# Side-chain requirements of a nanobody designed against a DUF2087 protein

The target is a DUF2087 domain-containing protein from Eubacteriales, and the sequence studied may be a single domain of it.

Target sequence: MEDFTIAPEEEEKILKNVFSSLEPLKLKVLSSKAKKRAVIYKKIAGQFEKGKKYTELEVNGILKQIYPEDHSTLRRGLIDLGYLARMSDGSVYWLKEND

The site is largely helical, with contributions from strands and loops. The binder is a 126-residue nanobody.

Starting sequence: EVQLVESGGGLVQAGGSLRLFCAASGFTVSKNIVAWLRQAPGKRREWVADISIAGNIYYADSVKDRFTISRDNAKNTVSLQMNSLKPEDTAIYFCARASDNSDWFSYKNEAAYDYWGQGTQVTVSS

The predicted pose of the binder on its target:
């Protein structure tokens, strides 16, 4: 999980630049820059409920509403950056607990 | 010297199976992202599968549940088991190493890869 200290004003500016809407959440552009990427994925992870188990289809449904251009890249990022966990066969996903 | 050498391609009937191998030298497959990509005639190279450094496995939607990528650290190889093959799978299959400057976000783009094998032809007849 990327761990950046980002000032609240800076975070707000990034959110405004990368999302076209915050409610409903719609991603305009997926950035590879570490600070922007951390803000993007933290916000997207917030769309998942703690303690809830999801199928991959349910995860895809959520992510397709946010970024229909490439929801599979979002799903991969949530796993690789440590926001979501899953069974190795992809049968079940869940929000990883923060420490 | 970094090298990647693919093998295992061939001609197979639809519904059949093939196993591809990628032998790596000059780097360690477990400490790098090594991916399989393929190029059908007249098309751009298409990302097929990879294993992240953390060991997470990812597949293109078109091959999910039919293809299995695996890594053998002792032999420094990456393999692609291809089952239930379709004529649409006909392509030259490449193994490639992600560049130091790429991130996983760009993994579907062939520009994310700095070293490529020569490719191995897979042909699936109807």
């Amino acid at each position: 999980m990327e761990d950046f200290t980002i000032a609240p004003e800076e975070e707000e500016k990034i959110l405004k630049n990368v999302f076209s809407s915050l409610e409903p959440l719609k991603l305009k552009v997926l950035s590879s820059k570490a600070k922007k990427r951390a803000v993007i994925y933290k916000k997207i992870a917030g769309q998942f409920e703690k303690g809830k188990k999801y199928t991959e289809l349910e995860v895809n449904g959520i992510l397709k509403q946010i970024y229909p251009e490439d929801h599979s890249t979002l799903r991969r990022g949530l796993i690789d950056l440590g926001y979501l966990a899953r069974m190795s066969d992809g049968s079940v996903y869940w929000l990883k607990e923060n420490d | 010297e970094v090298q990647l050498v693919e093998s295992g391609g061939g001609l197979v009937q639809a519904g059949g199976s093939l196993r591809l191998f990628c032998a790596a030298s000059g780097f360690t497959v477990s400490k790098n992202i090594v991916a399989w990509l393929r190029q059908a005639p007249g098309k751009r190279r298409e990302w097929v599968a990879d294993i992240s450094i953390a060991g997470n496995i990812y597949y293109a939607d078109s091959v999910k549940d039919r293809f299995t990528i695996s890594r053998d650290n002792a032999k420094n190889t990456v393999s692609l088991q291809m089952n239930s093959l379709k004529p649409e799978d006909t392509a030259i299959y490449f193994c490639a190493r992600a560049s130091d400057n790429s991130d996983w976000f760009s993994y579907k783009n062939e520009a994310a890869y700095d070293y490529w094998g020569q490719g191995t032809q897979v042909t699936v007849s109807s």

Numbering is sequential along each chain and follows no antibody scheme. Initially, the binder's CDR2 meets target residues R76, D80 and R86, while its CDR3 covers a patch that includes target L30, S32, Y41 and T73. All structures and binding effects described here are computed rather than measured, and may be mistaken.

## 1. A to K at position 54

Once A to K at position 54 is introduced, binding is expected to stay about level with the starting design. This CDR2 alanine has no lasting target contact, whereas lysine hydrogen-bonds to the backbone of target D80. The bond may only repay the cost of ordering a flexible side chain, and alanine is retained.

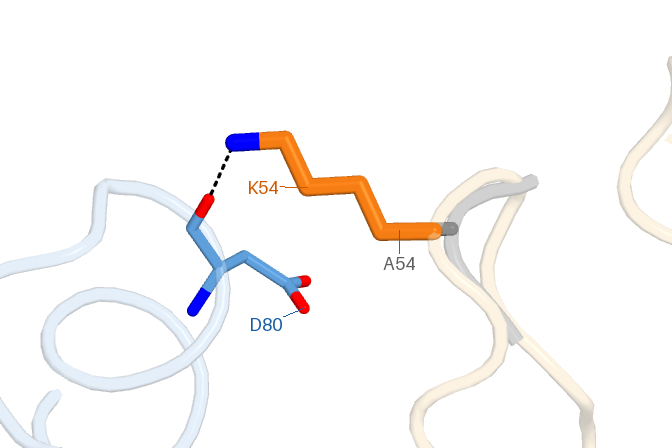
A to K at position 54 beside target D80, with the old side chain gray, the new one orange and the target's residues blue. In every panel, a dashed line is a polar contact in that particular model; the text counts only contacts that most of the models share.

## 2. N to R at position 56

With N to R at position 56, the predicted interaction is essentially undisturbed. The asparagine's hydrogen bond to target D80 becomes a salt bridge, but binder D61 also comes near the similarly charged target E56. These effects may cancel, and the mutation is not kept.

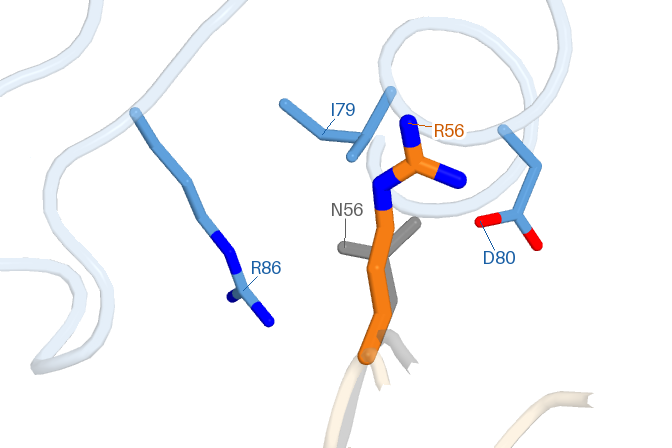
N to R at position 56, with target I79, D80 and R86.

## 3. Y to R at position 107

For Y to R at position 107, predicted affinity falls sharply relative to the starting design. The CDR3 tyrosine hydrogen-bonds to target T73 and rests against both T73 and R76. The variant cannot be placed reliably, so lost ring packing and repulsion from target R76 are only plausible explanations.

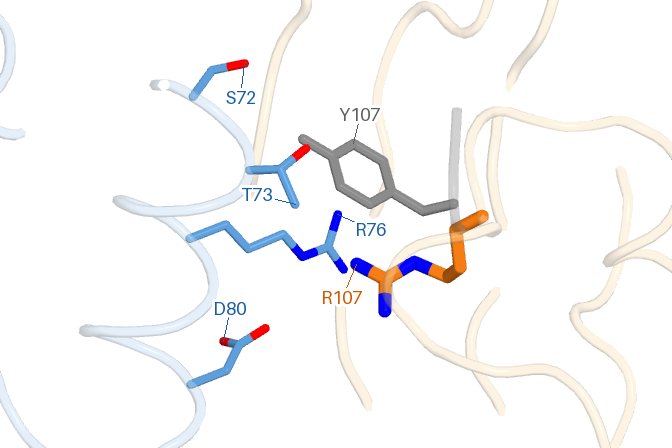
Y to R at position 107, overlaid on the earlier pose with target S72, T73, R76 and D80.

## 4. S to F at position 52

The computed effect of S to F at position 52 is to reduce binding greatly. The small CDR2 serine only grazes target R76 and D80. No dependable binding arrangement emerges with phenylalanine, perhaps because there is no room for a ring.

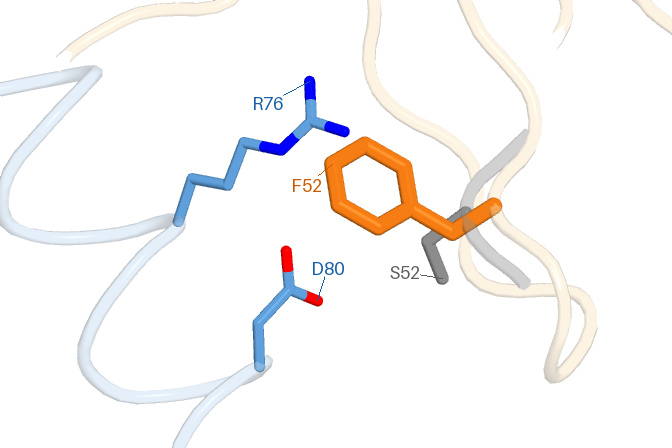
S to F at position 52, overlaid on the earlier pose with target R76 and D80.

## 5. D to Q at position 50

Modelled binding strength with D to Q at position 50 seems lower than for the starting design. The aspartate forms a salt bridge with target R76, which neutral glutamine cannot do. Losing that attraction probably matters, although the variant's placement is uncertain.

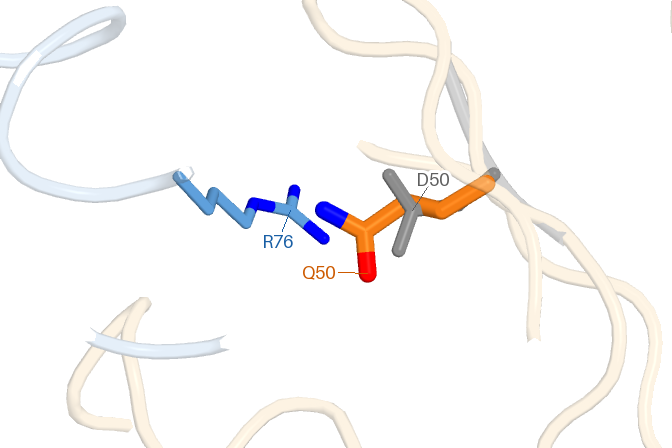
D to Q at position 50, overlaid on the earlier pose with target R76.

## 6. A to L at position 98

Mutating A to L at position 98 is predicted to leave the nanobody a much stronger binder. Neither side chain at this CDR3 position makes sustained contact with the target. Elsewhere, binder S52 gains a hydrogen bond to target D80, and binder W104 loses contact with target L81. Leucine may support the loops from within the nanobody, but direct contacts do not explain the gain. This becomes the best design so far, and L98 is carried forward.

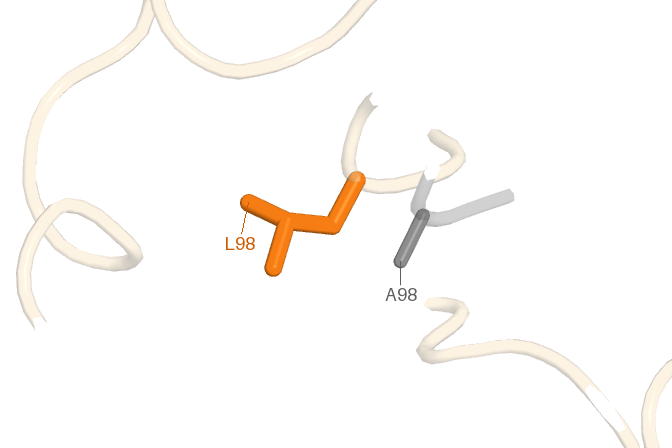
A to L at position 98, with no target residue near enough to be drawn.

## 7. Y to L at position 107

Once Y to L at position 107 is added, binding is expected to decrease greatly relative to the best design so far. Leucine merely brushes target R76 and loses the tyrosine's contacts with target T73. Binder S52 and N56 lose their hydrogen bonds to target D80, while binder D103 trades a hydrogen bond to target S32 for a salt bridge with target R37. Hydrophobicity alone appears to be no substitute for a flat ring bearing a hydroxyl.

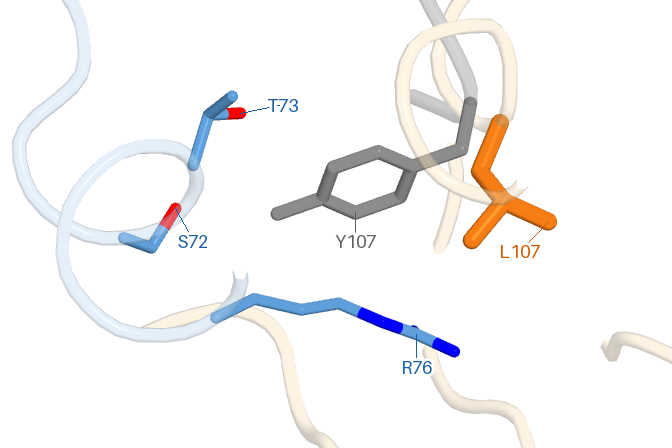
Y to L at position 107, with target S72, T73 and R76.

## 8. Y to R at position 107, alongside L98

Owing to Y to R at position 107, now made in the L98 design, the predicted interaction is severely undermined. The tyrosine that engages target T73 and R76 is gone, and again no trustworthy complex results. L98 apparently does not lessen the dependence on this residue.

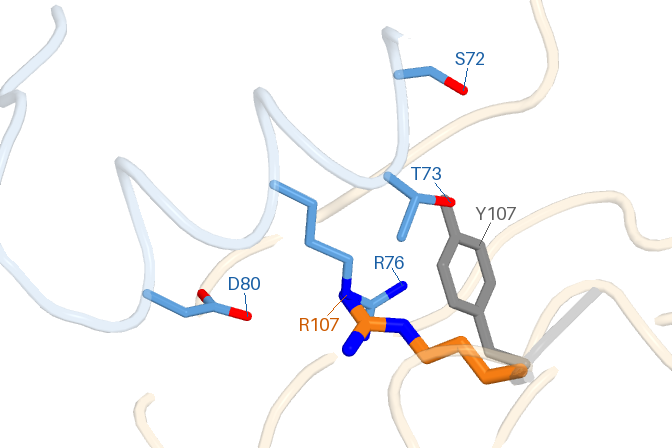
Y to R at position 107, superimposed on the earlier pose with target S72, T73, R76 and D80.

## 9. F to W at position 105

For F to W at position 105, computed affinity falls relative to the best design so far. Phenylalanine lies against target L30, S31 and S32. Tryptophan keeps the serine contacts but exchanges L30 for target R37, suggesting that the larger ring fits this patch less well.

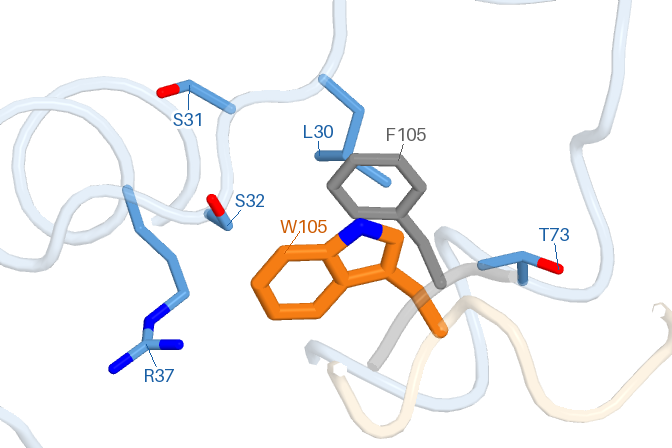
F to W at position 105, with target L30, S31, S32, R37 and T73.

## 10. D to E at position 50

What D to E at position 50 does to predicted binding is reduce it substantially. Glutamate preserves the salt bridge with target R76, yet binder S52 loses its hydrogen bond to target D80. The extra methylene may displace neighbouring groups. Together with the glutamine result, this suggests that aspartate's short reach matters and that charge alone is insufficient.

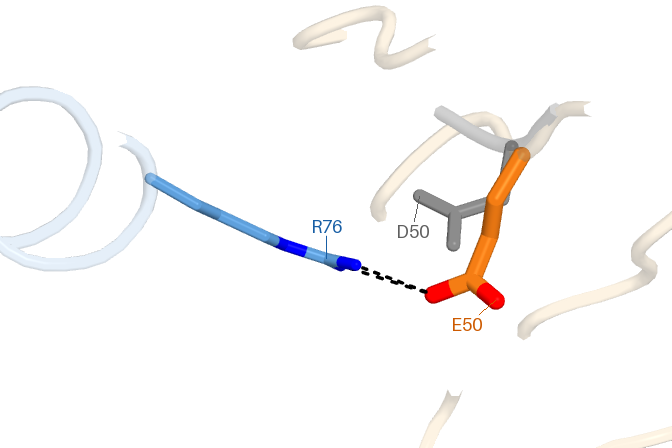
D to E at position 50, with target R76.

## 11. I to R at position 33

Predicted binding strength with I to R at position 33 seems lower than for the best design so far. This CDR1 isoleucine makes only glancing contact with target R76. Arginine puts a positive charge beside that positive residue, and the bond between binder S52 and target D80 disappears. Repulsion is a likely cause.

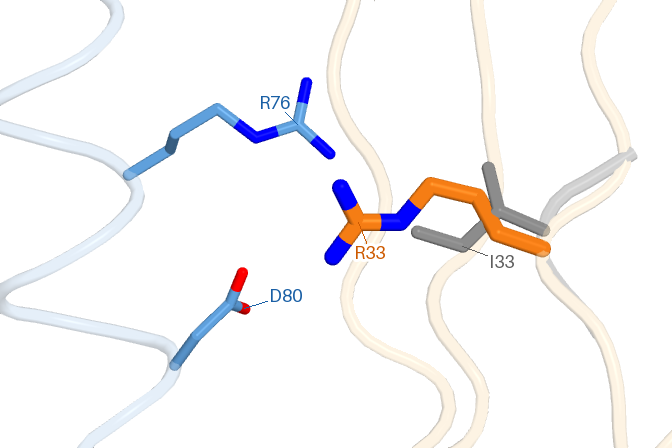
I to R at position 33, with target R76 and D80.

## 12. Y to E at position 58

Changing Y to E at position 58 is expected to leave a far weaker binder. The tyrosine lies against target R76 and D80, hydrogen-bonding to D80 and to the backbone of R76. Glutamate still touches R76 and gains salt bridges with target R75 and R86, but brings negative charge close to D80. Binder S52 loses its bond to that aspartate, while binder W104 regains contact with target L81. The new salt bridges apparently cannot offset the disruption around target D80.

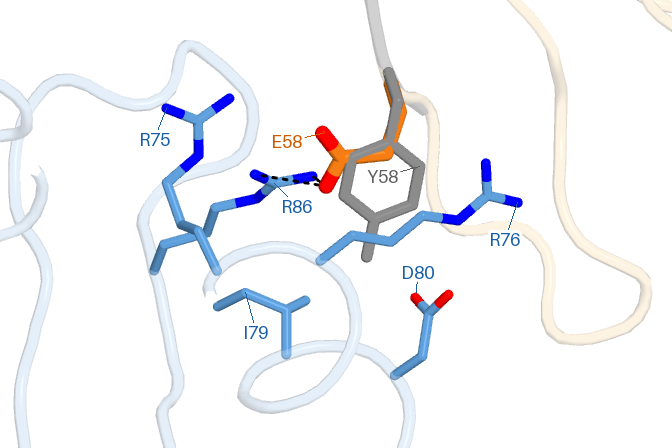
Y to E at position 58, with target R75, R76, I79, D80 and R86.

## 13. I to P at position 57

Once I to P at position 57 is introduced, binding is expected to increase relative to the best design so far. The backbone hydrogen bond to target R86 persists, and binder A54 now settles against target D80. Proline restricts backbone rotation and may hold CDR2 in a shape suited to the site. This is the new best design so far, carrying P57 and L98 forward.

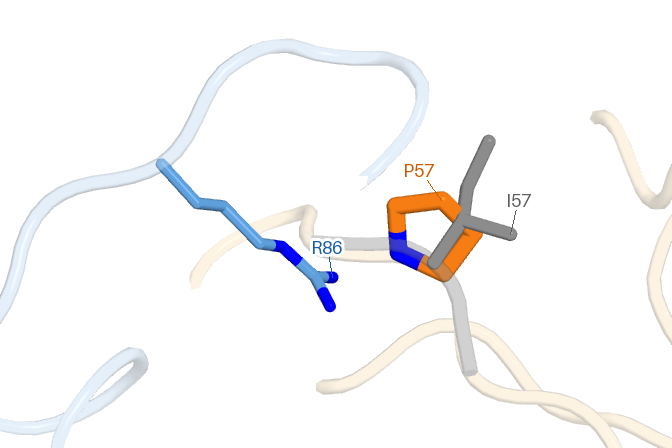
I to P at position 57, with target R86.

## 14. W to Y at position 104

As a result of W to Y at position 104, the modelled interaction is greatly undermined. Tryptophan spans target Y41, T73, R76 and G77, whereas tyrosine instead touches and hydrogen-bonds to target D80. Binder F105 picks up target Y41 and T73, but binder A54 and D103 lose their packing against target D80 and S32, respectively. The broad indole seems to cover this helical surface in a way the smaller ring cannot.

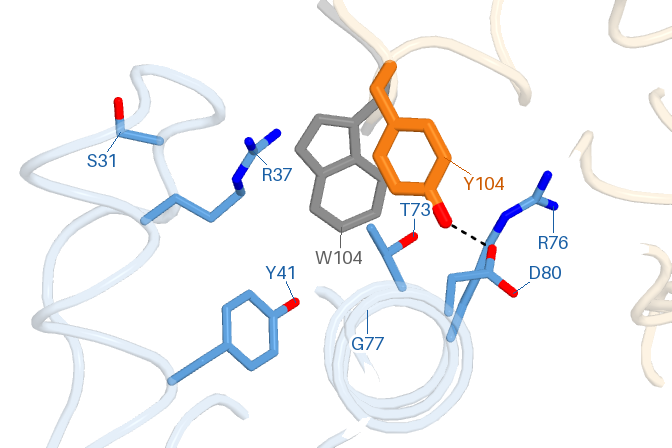
W to Y at position 104, with target residues including Y41, T73, R76, G77 and D80.

## 15. F to Q at position 105

For F to Q at position 105, predicted affinity stays roughly level with the best design so far. In place of the ring's contacts with target L30, S31 and S32, glutamine touches target L30, R37 and T73 and hydrogen-bonds to target Y41 and the S31 backbone. Binder D103 swaps its hydrogen bond to target S32 for a salt bridge with target R37, and binder W104 leaves target T73. Polar contacts may compensate for the ring, but without a clear gain phenylalanine stays.

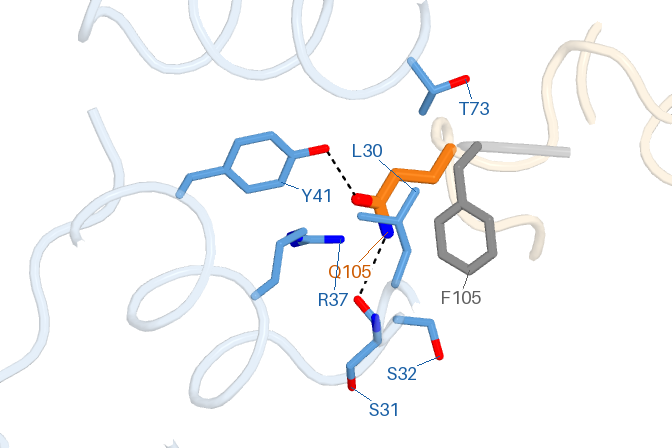
F to Q at position 105, with target L30, S31, S32, R37, Y41 and T73.

## 16. F to S at position 105

The expected effect of F to S at position 105 is to reduce binding. Serine gives up the contacts with target L30, S31 and S32 and scarcely reaches target T73. Binder D103 again switches its bonding from target S32 to R37, and binder W104 loses target Y41. Serine is probably too short to compensate as glutamine does.

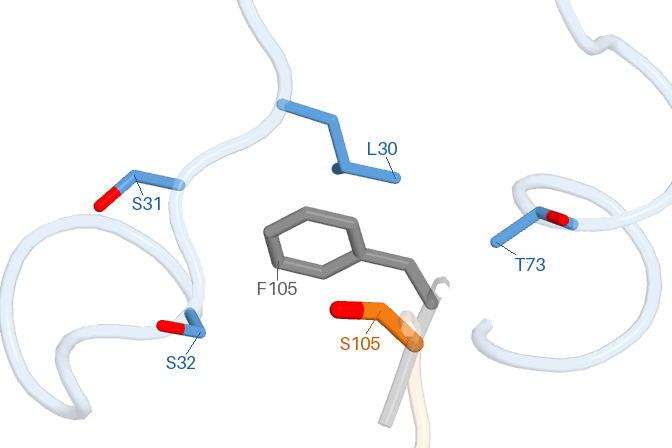
F to S at position 105, with target L30, S31, S32 and T73.

## 17. S to G at position 99

Computed binding strength with S to G at position 99 seems about level with the best design so far. Neither residue consistently touches the target, so this CDR3 side chain appears to contribute little. The mutation is not adopted.

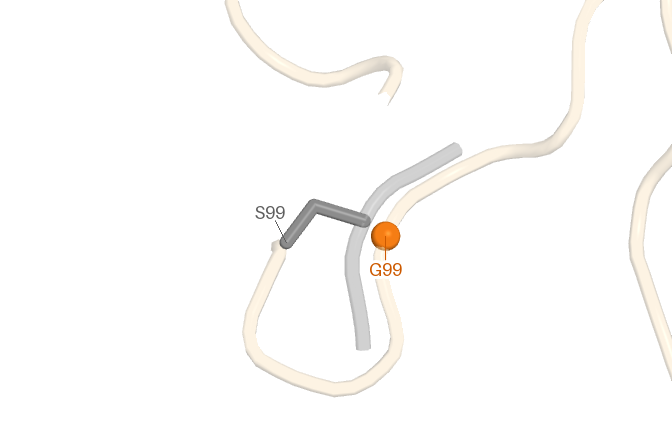
S to G at position 99, with no target residue near enough to be drawn.

## 18. S to Y at position 52

Mutating S to Y at position 52 is predicted to leave a much weaker binder. The serine hydrogen-bonds to target D80, whereas the tyrosine variant has no well-defined position on the target. As with phenylalanine, crowding is a plausible cause, which a hydroxyl on the ring would not relieve.

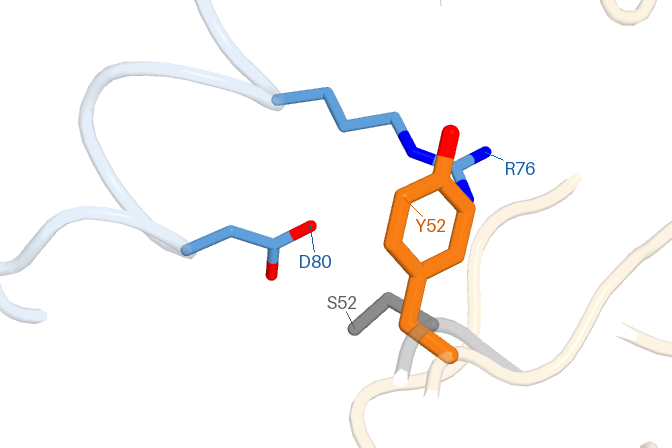
S to Y at position 52, overlaid on the earlier pose with target R76 and D80.

## The final design and what the target favors

The best design overall combines A to L at position 98 with I to P at position 57. It is predicted to bind far better than the starting design, with moderate confidence in the modelled interface.

Final sequence: EVQLVESGGGLVQAGGSLRLFCAASGFTVSKNIVAWLRQAPGKRREWVADISIAGNPYYADSVKDRFTISRDNAKNTVSLQMNSLKPEDTAIYFCARLSDNSDWFSYKNEAAYDYWGQGTQVTVSS

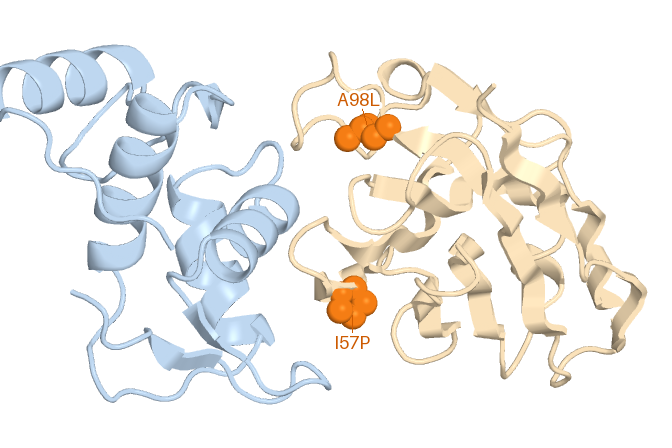
The final complex, with the target pale blue, the binder pale orange and the mutated side chains, P57 and L98, as orange spheres.

The predictions favor a binder organized around target R76 and D80. In CDR2, this means a short acid at position 50, a small hydrogen-bonding residue at 52 and tyrosine at 58, with either asparagine or arginine at 56. In CDR3, they favor tryptophan at 104 across the helical surface and tyrosine at 107 against target T73 and R76. Binder position 105 accepts phenylalanine or glutamine, both of which reach target L30. Binder K64 and K108 form salt bridges with target E56 and D70, respectively, although their importance is untested.

Proline at binder position 57 and leucine at 98 are also favored, possibly because they shape the loops that present these contacts. The predictions argue against aromatic rings at 52, longer or neutral replacements at 50, and tryptophan or serine at 105. They also disfavor trading the aromatic residues at 58, 104 and 107 for the alternatives tried, or placing like charges beside target R76 or D80, even where new salt bridges form in return.